Researcher: The target is a bacterial protein containing a cytochrome P460 domain, and the binder is a 90-residue minibinder.

Target sequence: MIGALHRCSWSLTAALGVALLSACPADDTQDDGAEPDFPADYESSYVEVRNCRGSGDHDLNNIRILASPSALAPYQERVEPFPVDAVVLKEEYDFGDLTCSGPIKQWTVMRRLPDESAPETLDWAWQRVDLDRRVLDEDAPRCIGCHTGCGVGPDGYEWTCAVP

Starting binder: GLQKFIAEVRSLIEKIQKRLKAAGAGGRLRIIEKLAAKFEEIKDSGLSPEEKMAELRAIVVYMRQLLEEVLANLPDDEEFKELLAEVKNQ

Co-folded model of the target and the binder:
Amino acid sequence: MIGALHRCSWSLTAALGVALLSACPADDTQDDGAEPDFPADYESSYVEVRNCRGSGDHDLNNIRILASPSALAPYQERVEPFPVDAVVLKEEYDFGDLTCSGPIKQWTVMRRLPDESAPETLDWAWQRVDLDRRVLDEDAPRCIGCHTGCGVGPDGYEWTCAVP
Amino acid sequence: GLQKFIAEVRSLIEKIQKRLKAAGAGGRLRIIEKLAAKFEEIKDSGLSPEEKMAELRAIVVYMRQLLEEVLANLPDDEEFKELLAEVKNQ
């Protein structure tokens, strides 16, 4: 597992670590744009939790919503909280793409943060990601402002505005 | 044809706006106002008549979805049921 090859190799946190640099790759990324909070091959493990249909608050785009494995039961059952790093991923499609079968226009992403760690972003990290997987913005006030209206209770469930 | 469908879609948007306003459904009212703006953009666009018909059908799909969501919360409201039936006939 040279894997360690580490993407880590130069990781920062491993005490035993490697890190040719203390300042492994993490240092090299400190001034770059953020990485997407979902893997490029997410379709192999994420599950659709909301079928394709329109969303007025997402510029009338047609939206599918997928949940990462740890987000699935919280999203569907609305009883247990989302664990840290659970992801709720929206695929956004053009207004006329009524079946979500054409090209994805962008992704909008929520990743769960620890409780009370970032109340100003509702304890979620928010991204908008383009088709080239470039993060276009993070924690945009528009995302947070709209989702503040969903509340924490079962109807909007922990700010996700979850509707099956 | 296209001009008749434009008139029918406009009429549905106006009826839905009026009913949502009367019902105090401000969040849904914002959505129908976005659809009204999209409708005007489609109507005034340089799209071919066939392309305009397809885009207007997408508006009808959005109106249906909006009304179904409203009725999930107000299942006995007869006016929204009638509007949904009108939208489904388009």
């Amino acid at each position: 597992m040279i894997g360690a090859l580490h993407r880590c190799s130069w990781s920062l946190t491993a005490a035993l670590g490697v890190a040719l640099l203390s300042a492994c790759p993490a240092d090299d990324t400190q001034d770059d744009g953020a990485e997407p909070d979902f893997p490029a091959d997410y379709e192999s493990s994420y599950v659709e939790v909301r079928n394709c249909r329109g969303s007025g608050d997402h510029d009338l785009n047609n939206i599918r919503i997928l949940a990462s494995p740890s987000a699935l039961a919280p999203y569907q059952e609305r009883v247990e909280p989302f664990p840290v790093d659970a992801v709720v991923l929206k695929e956004e499609y053009d207004f006329g793409d009524l079946t979500c079968s054409g090209p994805i226009k962008q992704w909008t992403v929520m990743r769960r943060l620890p409780d009370e760690s970032a109340p100003e972003t509702l304890d979620w990290a928010w991204q908008r990601v383009d088709l080239d997987r470039r993060v276009l913005d993070e924690d945009a006030p528009r995302c947070i402002g709209c989702h503040t209206g969903c509340g924490v209770g079962p109807d909007g469930y922990e700010w996700t505005c979850a509707v099956p | 044809g296209l001009q008749k469908f434009i008139a029918e879609v406009r009429s549905l948007i106006e009826k839905i706006q009026k009913r949502l306003k009367a019902a105090g459904a401000g969040g849904r009212l914002r959505i129908i106002e976005k659809l009204a703006a999209k409708f005007e953009e489609i109507k005034d666009s340089g799209l071919s008549p066939e392309e305009k018909m397809a885009e207007l059908r997408a508006i009808v799909v959005y109106m249906r979805q909006l009304l179904e969501e409203v009725l999930a919360n107000l299942p006995d409201d007869e006016e929204f049921k009638e509007l949904l039936a009108e939208v489904k006939n388009q």

Where do they meet?

Modeller: The target's site combines strand residues R53, G54, L60 and N62 with loop residues C52, G56, D57, F95, G96 and L98. The binder's helices 2 and 3 lie against it. All structures and binding effects discussed here are computed, not measured.

Researcher: What happens with K to A at position 38 and I to R at position 59?

Modeller: This candidate is predicted to bind far worse than the start. K38, on helix 2, rests against target L60 and F95, and I59, on helix 3, also meets F95. The altered binder has no reliable placement. Lost packing or a charge beside the aromatic ring could be responsible.

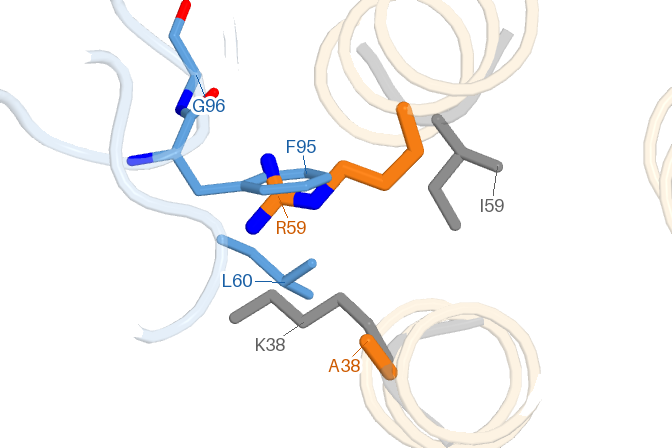
K to A at position 38 and I to R at position 59, overlaid on the earlier pose, with old side chains gray, new ones orange and target L60, F95 and G96 blue. Throughout, dashed lines are the polar contacts of just the one model drawn; the description keeps to bonds found in a majority of the models.

Researcher: And A to V at position 58 with Y to G at position 62?

Modeller: The pair is predicted to diminish binding. On helix 3, A58 touches target F95 and L98, while Y62 lies against G54, L60 and F95 and hydrogen-bonds to the backbone of L60 and N61. The new arrangement is uncertain. Glycine removes the ring and may loosen the helix, while valine may crowd its neighbours.

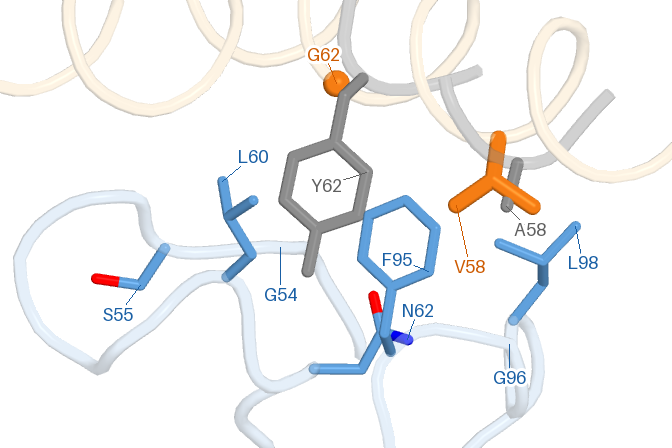
A to V at position 58 and Y to G at position 62, near target G54, L60, F95 and L98.

Researcher: What about K to E at position 38 alone?

Modeller: It is predicted to bind worse. No dependable pose emerges, but glutamate, shorter and oppositely charged, may replace lysine poorly against target L60 and F95.

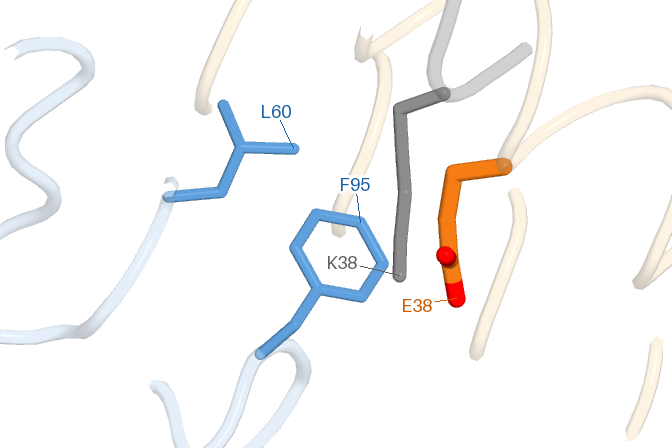
K to E at position 38, beside target L60 and F95.

Researcher: And K to L at position 38?

Modeller: Leucine is also predicted to diminish binding, with its contacts unresolved. Hydrophobicity alone seems insufficient: target L60 and F95 may suit lysine's long, unbranched chain.

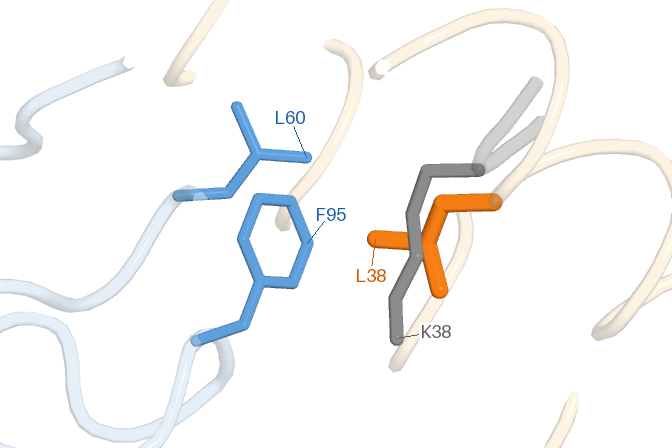
K to L at position 38, beside target L60 and F95.

Researcher: How does L to H at position 35 fare?

Modeller: The candidate is predicted to bind much worse. L35, on helix 2, makes a nonpolar contact with target L60. A polar ring probably suits that spot poorly, though the variant cannot be placed with confidence.

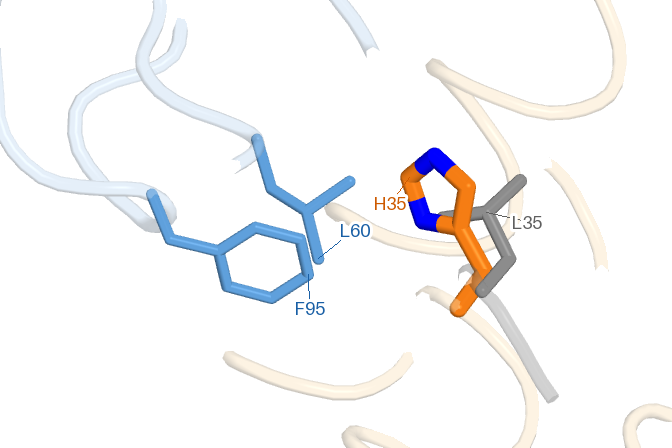
L to H at position 35, with target L60 and F95.

Researcher: What of K to I at position 38 with I to L at position 42?

Modeller: Together they are predicted to diminish binding sharply. Originally K38 covers target L60 and F95, and I42, also on helix 2, grazes F95. The new contacts are unknown. The loss fits a preference for lysine at 38, but either substitution could contribute.

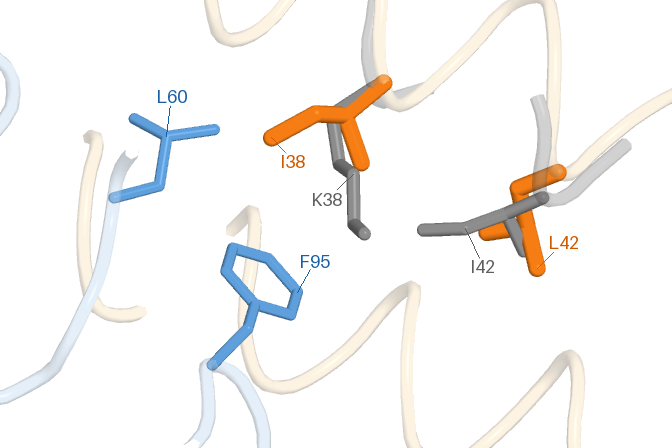
K to I at position 38 and I to L at position 42, overlaid on the earlier pose beside target L60 and F95.

Researcher: And I to L at position 59?

Modeller: Predicted binding is about the same. Either side chain rests on target F95, as expected from their similar size and chemistry. The starting design remains the current lead.

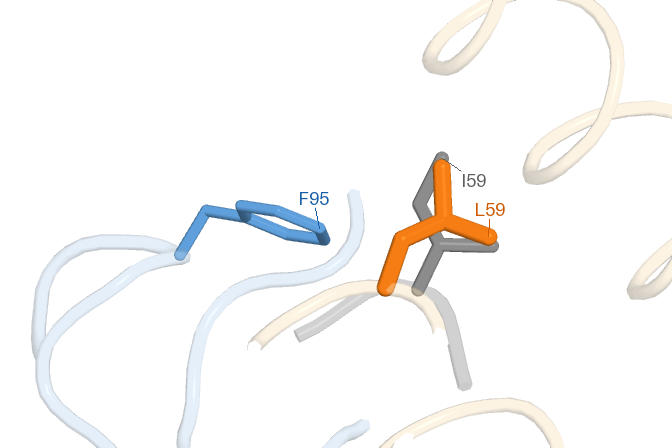
I to L at position 59, next to target F95.

Researcher: What about I to A at position 31 with V to A at position 61?

Modeller: The candidate is predicted to bind about equally well, and is not kept. On helix 2, I31 sits against target G56, whereas alanine only brushes G56 and L60. On helix 3, A61 retains valine's contact with target L98. Binder L35 gains contact with target F95, and Y62's hydrogen bonding shifts from the target backbone at L60 and N61 to G56.

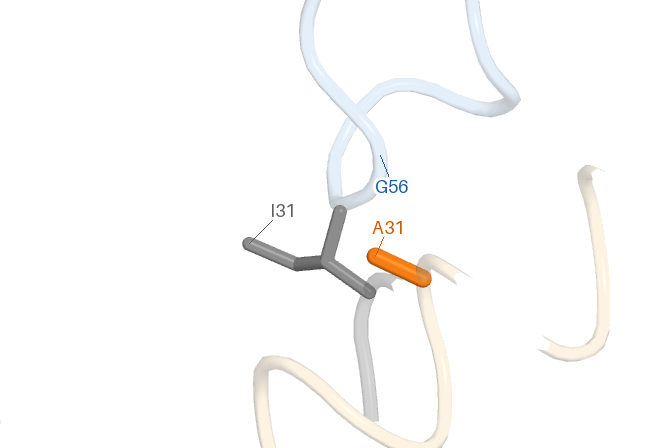
I to A at position 31, next to target G56.

Researcher: What does Y to H at position 62 do?

Modeller: It is predicted to boost binding greatly, and this candidate becomes the current lead. Histidine gives up tyrosine's contacts with target G54, L60 and N61, stays against F95, and hydrogen-bonds to target N62 and the F95 backbone. Its compact ring can both donate and accept hydrogen bonds, which probably suits these partners. Binder L35 also reaches F95, and K34 no longer sits near the like charge of target R142.

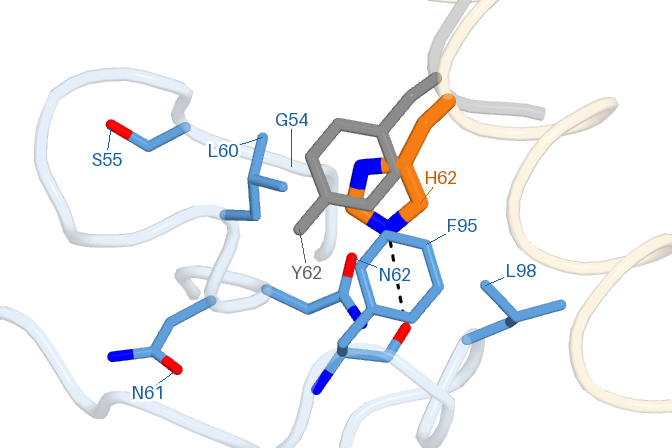
Y to H at position 62, among target G54, L60, N61, N62 and F95.

Researcher: And K to R at position 34?

Modeller: Predicted binding is essentially unchanged, so lysine stays. Both residues, on helix 2, hydrogen-bond to the target's G56 backbone and touch L60. Arginine adds packing against G56 and a salt bridge to D57; the contacts don't explain why no gain follows.

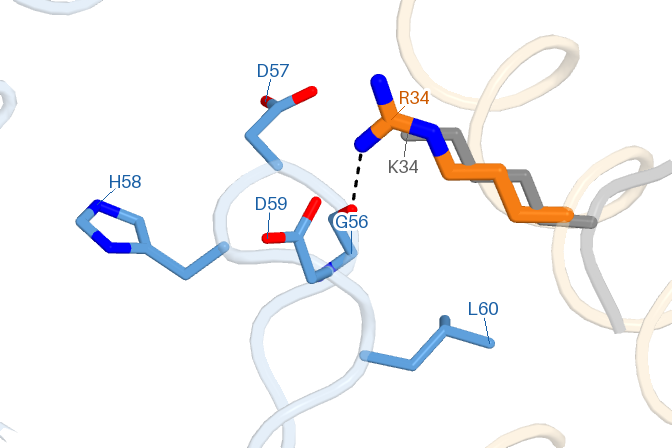
K to R at position 34, near target G56, D57 and L60.

Researcher: What about R to H at position 57 with I to L at position 59?

Modeller: This candidate is predicted to bind better and becomes the current lead. On helix 3, R57 has no lasting target contact, while histidine skims target L98. L59 keeps the contact with target F95, though binder L35 loses its own. Leucine alone was neutral earlier, but in another background, so neither substitution can take sole credit.

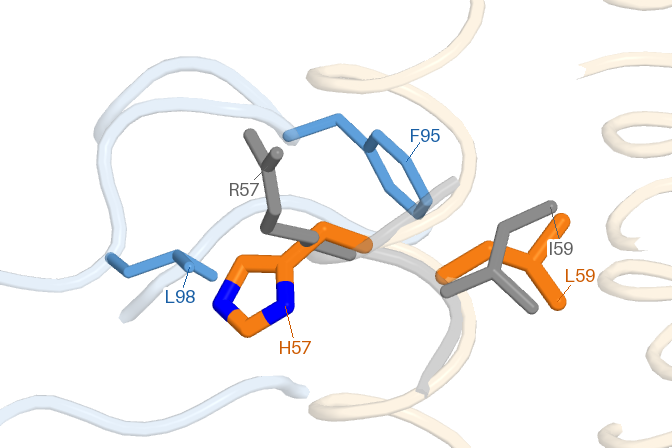
R to H at position 57 and I to L at position 59, with target F95 and L98.

Researcher: And H to Y at position 57?

Modeller: It is predicted to leave binding about the same. The larger ring meets target L98 more fully than histidine does, without evident benefit, so H57 stays.

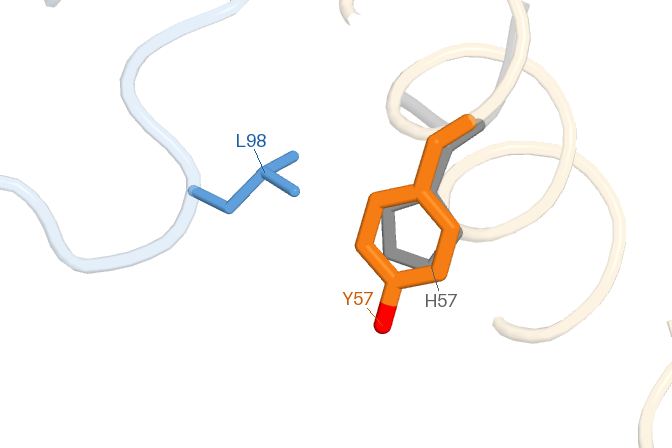
H to Y at position 57, beside target L98.

Researcher: How about L to R at position 59 with Q to R at position 65?

Modeller: That candidate is predicted to bind far worse. L59 lies against target F95, while Q65, on helix 3, touches target R53 and hydrogen-bonds to the G54 backbone. No trustworthy pose remains. The arginines might put charge against F95 and repel R53, but their effects cannot be separated.

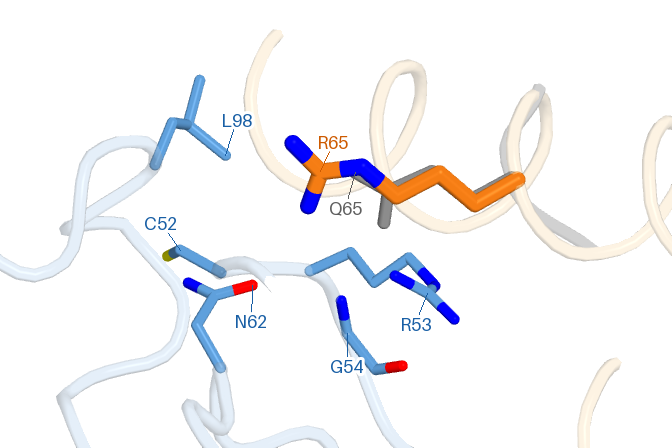
Q to R at position 65, overlaid on the earlier pose near target R53, G54 and N62.

Researcher: What happens with I to T at position 31?

Modeller: The substitution is predicted to boost binding and joins the current lead. Threonine touches target G56 just as isoleucine does, and binder E55 is no longer close to the like charge of target D94. A smaller, polar residue may suit this loop, though the local contact doesn't explain the gain.

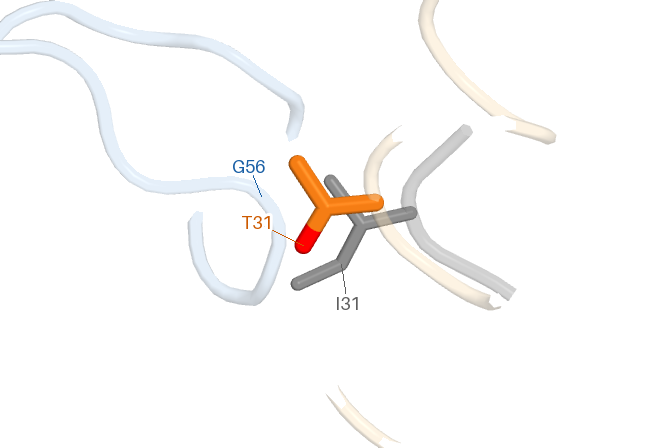
I to T at position 31, next to target G56.

Researcher: And E to R at position 8?

Modeller: Predicted binding hardly changes, and the substitution is not kept. Neither residue, on helix 1, makes sustained contact with the target.

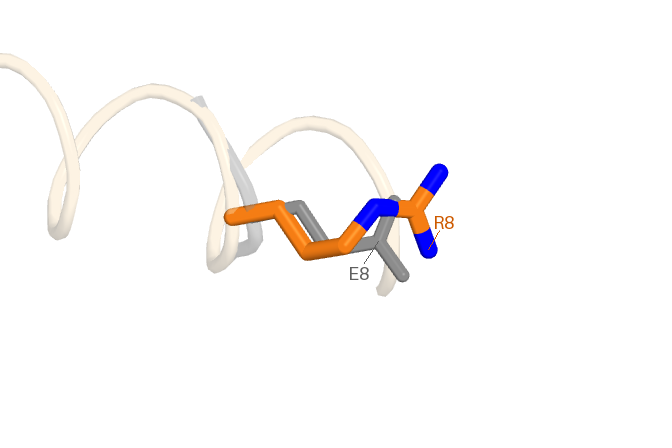
E to R at position 8, with no target residue near enough to draw.

Researcher: Which design comes out best overall?

Modeller: The one carrying T31, H57, L59 and H62. It is predicted to bind far better than the start, with a confidently modelled interface.

Final binder: GLQKFIAEVRSLIEKIQKRLKAAGAGGRLRTIEKLAAKFEEIKDSGLSPEEKMAELHALVVHMRQLLEEVLANLPDDEEFKELLAEVKNQ

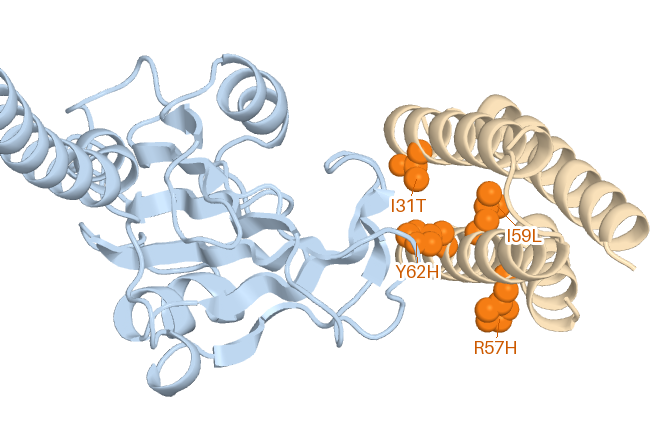
The final complex, with the target pale blue, the binder pale orange and side chains that differ from the start as orange spheres.

Researcher: What does this target want from a binder?

Modeller: The predictions favor covering target L60, F95 and L98 with nonpolar side chains at binder positions 35, 58, 59 and 61, plus lysine's long chain at 38. Around these, they favor well-placed polar groups, especially histidine at 62 for target N62 and the F95 backbone, and threonine at 31 beside target G56. Binder R30 supplies a salt bridge to target D57, while K34 and Q65 hydrogen-bond to the target backbone.

They disfavor replacing K38 or putting histidine at 35. Arginine at 59 or 65, and valine at 58 with glycine at 62, also look unfavorable, though only paired substitutions support that. Extra contact at 34 or 57 does not by itself bring a predicted gain.